The starting design is an antibody Fv modelled against UPF0145 protein Memar_1285 from Methanoculleus marisnigri. Nothing here is measured: all structures and effects on binding are computed predictions.

Target: MILTTTEEVPGYAVGEVLGVVSGNTVRAKNVGRDITAGLKSLVGGELEEYTAMLADARTEAYNRMANAARDLGADAVVNVRFATSQTMAAAAELLAYGTAVKLVPRK

Starting design: VH: QVQLVQSGAEVKKPGASVKVSCKASGYTFTKGIMHWVRQAPGQGLEWMGRITLVNSITKYAPRLQDRVTMTRDTSTSTVYMELSSLRSEDTAVYYCARDLGVDGFYWGQGTTVTVSS VL: DVVMTQSPLSLPVTLGQPASISCKSSQSSDDPYLLIQINWFQQRPGQSPRRLIYWIPKRDSGVPDRFSGSGSGTDFTLKISRVEAEDVGVYYCMQWDHRAMTFGQGTRLEIK

Predicted complex (target, then binder):
């Protein structure tokens, strides 16, 4: 699946818009911590583990969005965006979304 | 439970056509993708193409695209693969395979197609 | 077009020993933004294939934890930590993109 944050894919024209697609993941945040206390308590290994957790969440959101697009018969998702939100009960959502399209090669 | 049941074995002469059916059950029929994959005797898996079940958008393997047609019938929850201008090299077991992503990947039992003079 | 190259093509293994199967992708240079999804399939003798691994490293439902997938870029690996008699069969890697589903040529695992 071609994924891009741009409106267009170099070498192609958008042939058909198939719809908006999204993928999300929900992860627990640091329970019972404020942001200042959380940052102060992290050490080098804990920062790397937290970074890996965020990278995994992003990869999962990508895969879910891409699968939604392929289920529509898409060649690409254009205008890919990420959004995060804090949910109640100290959980965070990572959302990937974009426009599923068919591509036509440019001559 | 997701289930794919294919039509029975067929024997064909070179130059004929074959149409294999795949009836899906146990999941919303219009979700996901149906692939067709074949396996010649003693050989590996060869992807033939796919049909998107919600809207019938197809994509075929370039080597087969002039001979293969995939269709679906939502009223019977059945997908069809038709291969024309059969050659002896088309002798294989033909599988339908339903790709539901995280919800699973399921295969039919296979349909043996034999092309002989 | 993508080509998936597996090695070895034949893998005799002693029961209880580890096994490792390699898969290499010939990624298209024309598509720098391509998301590649790698899957592994097992085909036991006389049976239809079944999915073991999807979206490396995720195992499909009902797949034992002795199976693991890893890799990045163009190089991917399926490992079996301890081979059991029921693991006999042919293993295929598969790459999915928006254009095609491409299988490797298969690796036959046998108990020696």
């Amino acid at each position: 699946m071609i994924l891009t944050t741009t409106e267009e894919v170099p070498g192609y024209a958008v042939g058909e818009v198939l719809g908006v697609v999204s993928g999300n993941t929900v992860r627990a945040k640091n329970v019972g911590r404020d942001i200042t206390a959380g940052l102060k308590s992290l050490v080098g290994g804990e920062l790397e583990e937290y970074t890996a957790m965020l990278a995994d969440a992003r990869t999962e959101a990508y895969n879910r969005m891409a699968n939604a697009a392929r289920d529509l018969g898409a060649d690409a998702v254009v205008n890919v965006r990420f959004a995060t939100s804090q949910t109640m009960a100290a959980a965070a959502e990572l959302l990937a979304y974009g426009t599923a399209v068919k591509l036509v090669p440019r001559k | 439970q997701v289930q794919l049941v294919q039509s029975g074995a067929e024997v064909k002469k070179p130059g004929a056509s074959v149409k294999v059916s795949c009836k899906a059950s146990g999941y919303t029929f219009t979700k996901g993708i149906m692939h067709w994959v074949r396996q010649a005797p003693g050989q590996g898996l060869e992807w033939m193409g796919r049909i998107t079940l919600v809207n019938s958008i197809t994509k075929y393997a370039p080597r087969l695209q002039d001979r293969v047609t995939m269709t679906r019938d939502t009223s019977t929850s059945t997908v069809y693969m038709e291969l024309s201008s059969l050659r002896s090299e088309d002798t294989a077991v033909y599988y339908c395979a339903r790709d539901l992503g995280v919800d699973g990947f399921y295969w039919g039992q296979g349909t043996t197609v034999t092309v002989s003079s | 077009d993508v080509v998936m190259t597996q090695s070895p093509l034949s893998l005799p293994v002693t029961l209880g020993q580890p096994a490792s199967i390699s898969c290499k992708s010939s990624q298209s240079s024309d598509d720098p933004y391509l998301l590649i999804q790698i899957n592994w399939f097992q085909q036991r003798p006389g049976q239809s294939p079944r999915r073991l691994i999807y979206w490396i490293p995720k195992r499909d439902s009902g797949v034992p934890d002795r199976f693991s997938g890893s890799g990045s870029g163009t190089d991917f690996t399926l490992k079996i930590s301890r081979v059991e008699a029921e693991d006999v069969g042919v293993y295929y890697c598969m790459q999915w993109d928006h254009r095609a589903m491409t299988f490797g040529q298969g690796t036959r695992l046998e108990i020696k």

Numbering runs sequentially along each chain. Binder residues are marked heavy or light, and all others belong to the target.

In CDR-L1, light Y33 and L35 form backbone hydrogen bonds with the target's first strand, at L3 and M1. Light Q37, W55 and W96 meet a target helix between N63 and R70, and heavy D99 forms a salt bridge with target R70. CDR-H2 covers the end of that helix and reaches target D75. This design is the current lead until a candidate outperforms it.

## Candidate 1

Problem: How does heavy D99->W / light L35->M / light H98->F fare?

Solution: It underperforms badly in silico. Tryptophan removes the charge that pairs with target R70, while the light changes alter residues lying against target L3, I2 and D75. No reliable pose emerges, so the new contacts are unknown and no single change can be blamed.

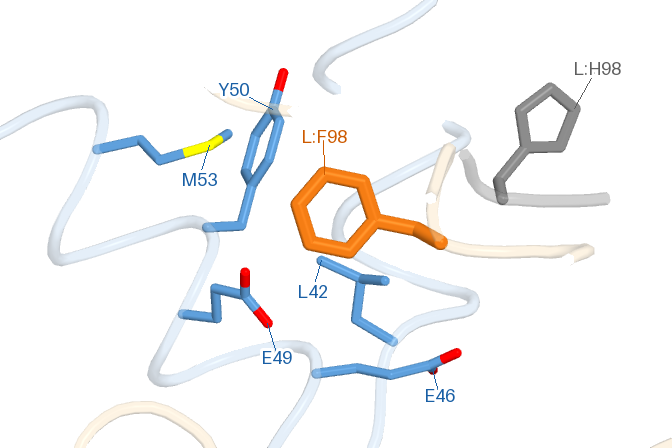
Light H98->F, with the old binder overlaid on the new pose, shows the old side chain in gray, the new in orange and target L42, E46, E49, Y50 and M53 in blue. Here and below, any dashes link polar atoms that lie close in one sampled model; only those that persist from model to model count as bonds in the text.

## Candidate 2

Problem: What happens with heavy D99->E / light L34->T / light P57->K?

Solution: This candidate also underperforms by a wide margin in silico. Heavy E99 keeps the negative charge, light T34 replaces a leucine resting on target M1, and light K57 replaces a proline with no stable contact. The pose is too uncertain for contacts to explain the drop.

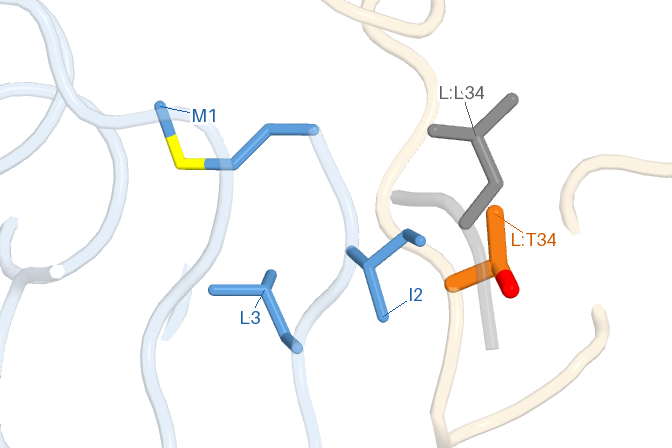
Light L34->T is shown with target M1, I2 and L3.

## Candidate 3

Problem: What does an acid in CDR-H3, heavy G101->E, do?

Solution: It matches the current lead in silico and is not kept. Glycine only grazes target N67 and R70, whereas glutamate rests against the first and forms a salt bridge with the second. Light W55 loses contact with target N67, which may offset the gain.

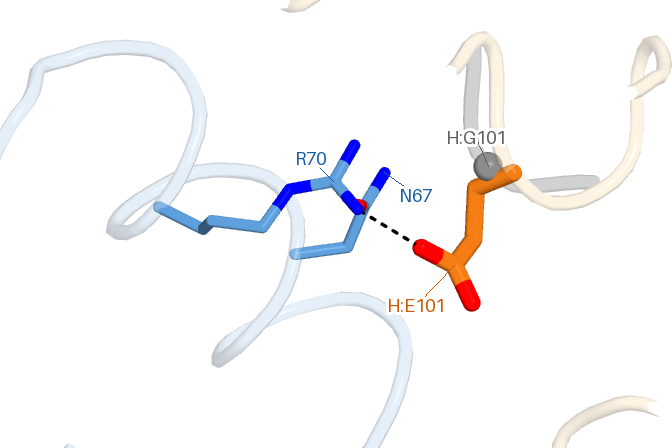
Heavy G101->E appears beside target N67 and R70.

## Candidate 4

Problem: How does a larger side chain in CDR-H2, heavy V54->Y, compare?

Solution: In silico, it underperforms. Tyrosine lies against target L72, which valine only brushes, and light R99 gains a hydrogen bond to target Y12. However, light Q37 loses its bond to target N63, so fitting the ring may carry a cost elsewhere.

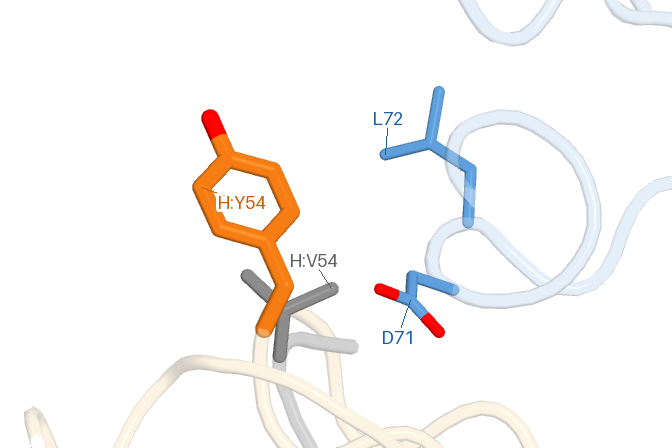
Heavy V54->Y is drawn with target D71 and L72.

## Candidate 5

Problem: What follows from heavy D99->E / light L34->T / light L35->V?

Solution: The combination underperforms in silico. Heavy E99 preserves the salt bridge to target R70. Light T34 largely loses leucine's contact with target M1, and light V35 touches target L3 and Y62 but drops the backbone bond to M1. A looser hold on the strand is a plausible cause, though no change is isolated.

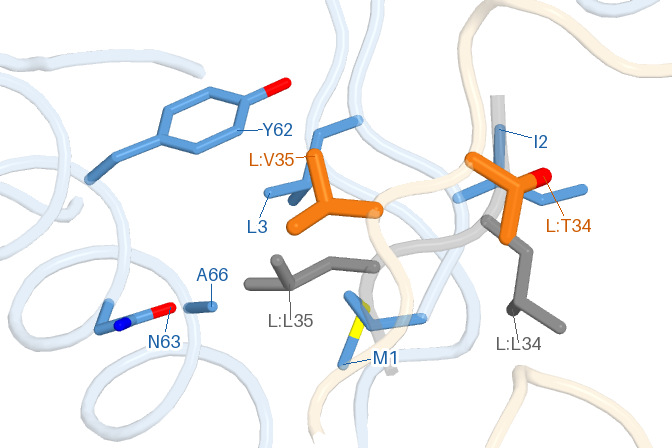
Light L35->V / light L34->T is shown with target M1, I2, L3, Y62, N63 and A66.

## Candidate 6

Problem: What is the effect of light W96->L in CDR-L3?

Solution: It slightly outperforms the start in silico and becomes the current lead. Both side chains lie against target R70, so this contact apparently needs no aromatic ring. The contacts do not explain the small gain.

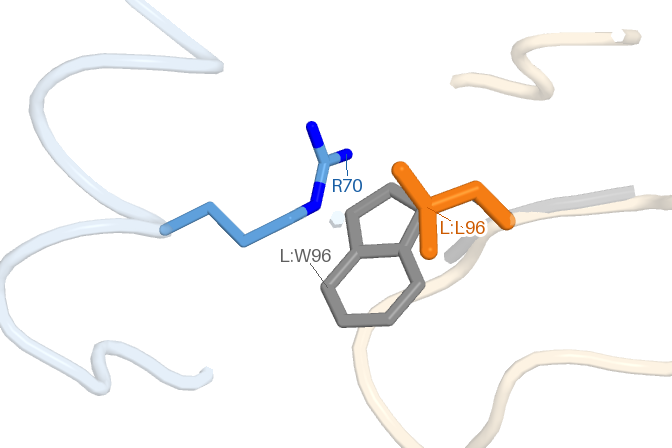
Light W96->L appears next to target R70.

## Candidate 7

Problem: How does CDR-L1 respond to light Y33->F / light L34->V / light L35->V?

Solution: The candidate underperforms the current lead in silico. Light F33 makes a backbone bond to target L3, which light Y33 scarcely reaches in the current lead, and light V35 keeps the bond to target M1. But light V34 retains little of leucine's contact with target M1, and light Q37 loses its bond to target N63. Short, beta-branched residues may suit this loop less well, although the three effects cannot be separated.

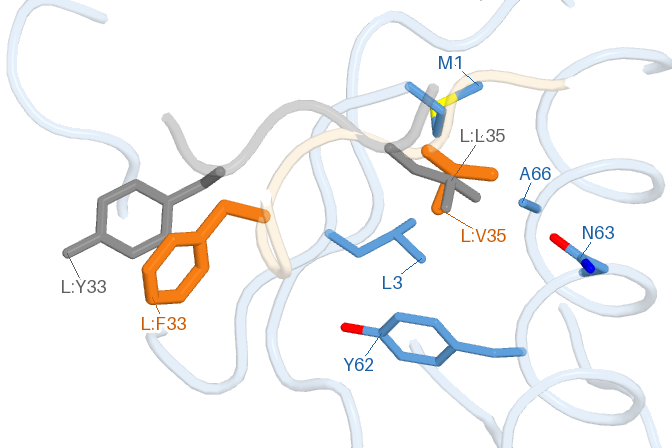
Light L35->V / light Y33->F is drawn with target M1, L3, Y62, N63 and A66.

## Candidate 8

Problem: Does exchanging basic residues in CDR-L2, light K58->R, matter?

Solution: The result is a tie in silico, and lysine stays. Arginine turns a simple contact with target E60 into a salt bridge. Meanwhile, light Q37 loses its bond to target N67 and heavy K59 nears the like-charged target K102, perhaps cancelling the benefit.

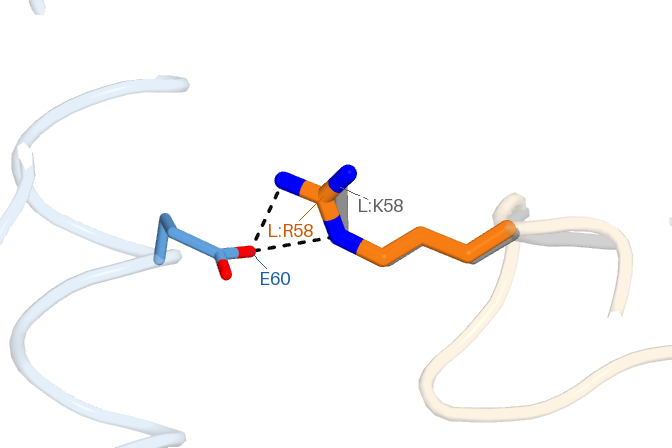
Light K58->R is shown beside target E60.

## Candidate 9

Problem: What comes of a positive charge in CDR-H1, heavy I33->R?

Solution: It runs level with the current lead in silico and is set aside. Isoleucine touches target R70 and D71; arginine keeps the first contact and forms a salt bridge with D71. The pose shifts, however, and light L35 loses its hold on target M1 and L3, suggesting a trade between two parts of the site.

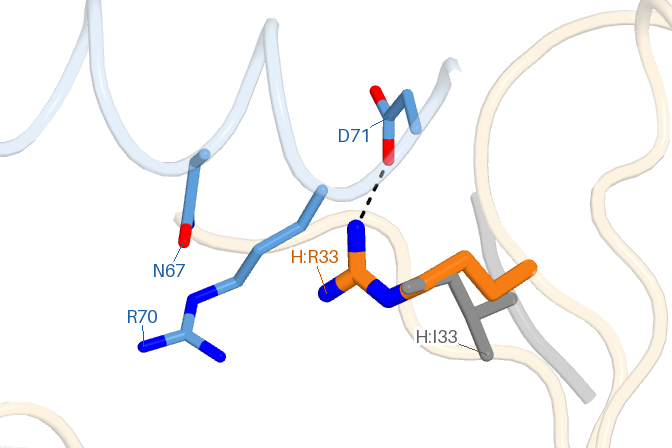
Heavy I33->R appears with target N67, R70 and D71.

## Candidate 10

Problem: How does light W55->L in CDR-L2 perform?

Solution: Leucine underperforms in silico. Tryptophan spans target N63, R64 and N67, while leucine reaches only N63, and light Q37 loses its bond to target N67. This stretch of helix seems to favor a broad, flat ring.

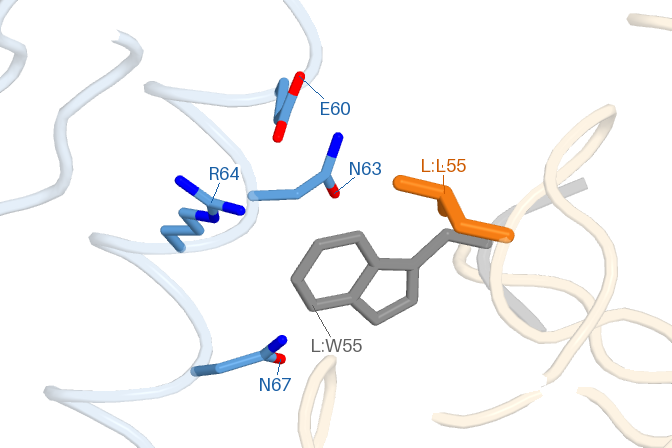
Light W55->L is drawn with target E60, N63, R64 and N67.

## Candidate 11

Problem: What happens when CDR-H3 and CDR-L3 take heavy V102->E / light M101->D?

Solution: The pair outperforms the current lead in silico, and both changes carry forward. Neither original residue has a stable target contact. Now heavy E102 forms a salt bridge with target R64, and light D101 forms one with target R70. Pairing these arginines probably outweighs the approach of heavy R50 to target R70 and the lost bond from light Q37 to target N67. Neither acid can be credited alone.

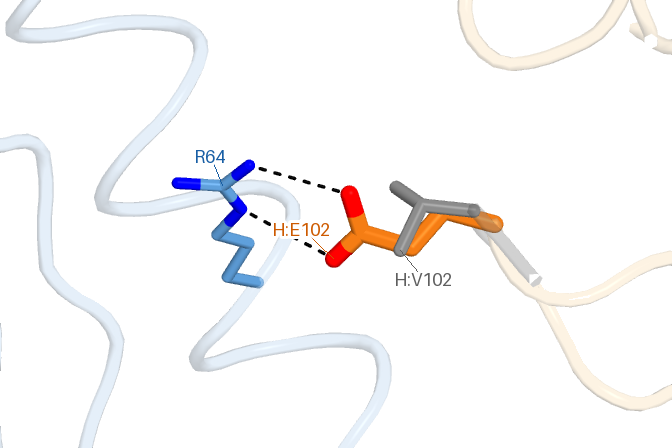
Heavy V102->E is shown next to target R64.

## Candidate 12

Problem: Where does heavy N55->Y in CDR-H2 leave the design?

Solution: It is about even in silico, so asparagine remains. A hydrogen bond to the backbone of target L72 gives way to packing against the same residue, apparently an exchange of similar value.

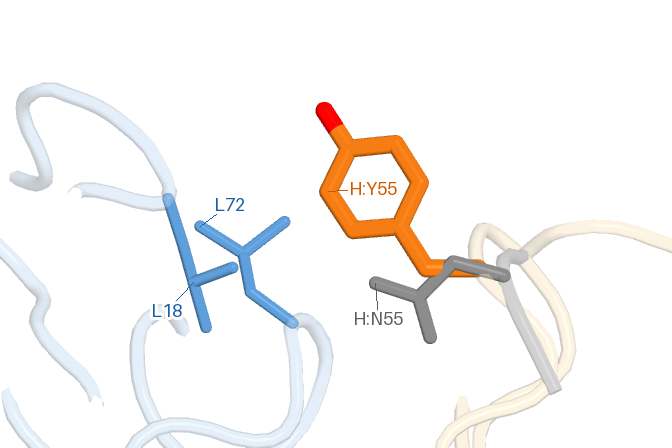
Heavy N55->Y appears with target L18 and L72.

## Candidate 13

Problem: What does heavy G32->H / heavy I33->A / heavy D99->E yield?

Solution: It ties in silico and is not adopted. Heavy H32 adds a hydrogen bond to target D71. Heavy E99 forms a salt bridge with target R70, which the shorter aspartate hardly reaches in the current lead. Heavy A33, though, gives up isoleucine's contact with that arginine, possibly balancing the gains.

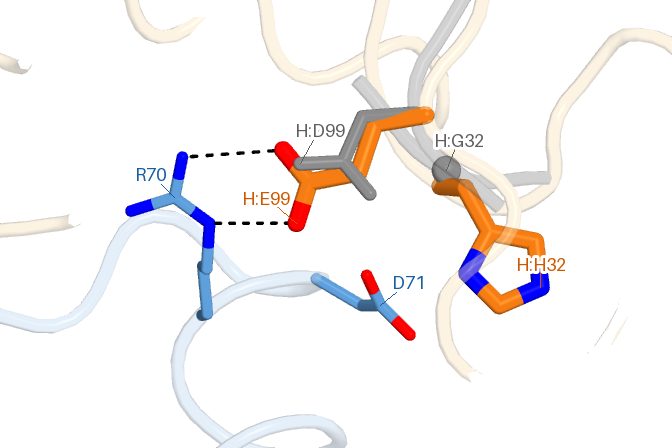
Heavy D99->E / heavy G32->H is drawn with target R70 and D71.

## Candidate 14

Problem: How does heavy I33->V / heavy T52->A / heavy D99->E compare?

Solution: By a slight margin, it outperforms the current lead in silico and replaces it. Heavy E99 again pairs with target R70, and this time heavy V33 preserves the packing there. Heavy A52 loses most of threonine's contact with target D71, L72 and G73, while heavy V54 settles against target L72. Keeping both charge pairing and packing at the arginine may explain the edge, but the changes arrive together.

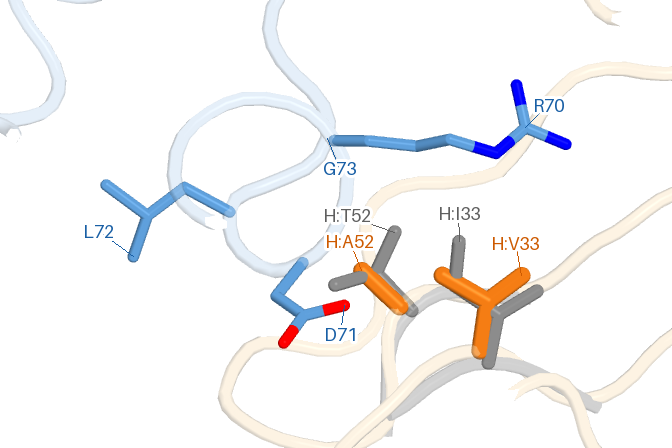
Heavy T52->A / heavy I33->V is shown with target R70, D71, L72 and G73.

## What the predictions favor

Candidate 14 is the best design overall and far outperforms the start in silico, with a confidently modelled interface. It carries heavy I33->V / heavy T52->A / heavy D99->E / heavy V102->E / light W96->L / light M101->D.

Final design: VH: QVQLVQSGAEVKKPGASVKVSCKASGYTFTKGVMHWVRQAPGQGLEWMGRIALVNSITKYAPRLQDRVTMTRDTSTSTVYMELSSLRSEDTAVYYCARELGEDGFYWGQGTTVTVSS VL: DVVMTQSPLSLPVTLGQPASISCKSSQSSDDPYLLIQINWFQQRPGQSPRRLIYWIPKRDSGVPDRFSGSGSGTDFTLKISRVEAEDVGVYYCMQLDHRADTFGQGTRLEIK

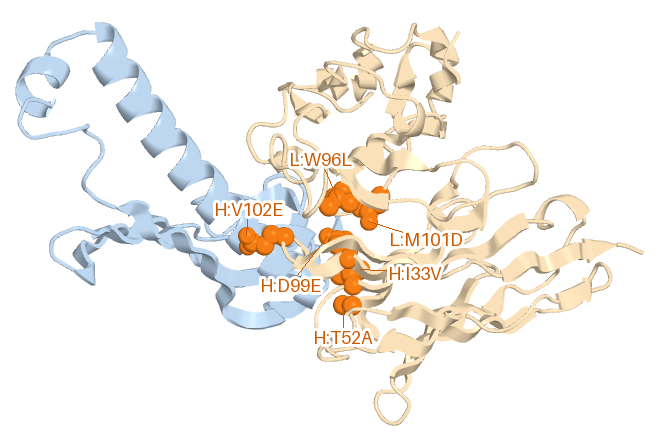
The whole final complex shows the target in pale blue, the binder in pale orange and side chains that differ from the start as orange spheres.

Along the target helix, the predictions favor acids that reach its arginines, supported by hydrophobic packing. Heavy E99 and light D101 pair with target R70, while heavy V33 and light L96 lie against it. Heavy E102 pairs with target R64, beside the broad ring of light W55. Light Q37 supplies a hydrogen bond to target N63, and the basic light K58 and heavy K59 meet target E60 and D75, respectively.

At the target's first strand, the predictions favor backbone hydrogen bonds from CDR-L1, with leucines at light 34 and 35. Every candidate that replaces either leucine underperforms, though always alongside other changes.

The predictions also argue against leucine at light 55 and tyrosine at heavy 54. An added salt bridge brings no clear predicted gain in several candidates that lose contacts elsewhere, so each change is best judged across the whole interface.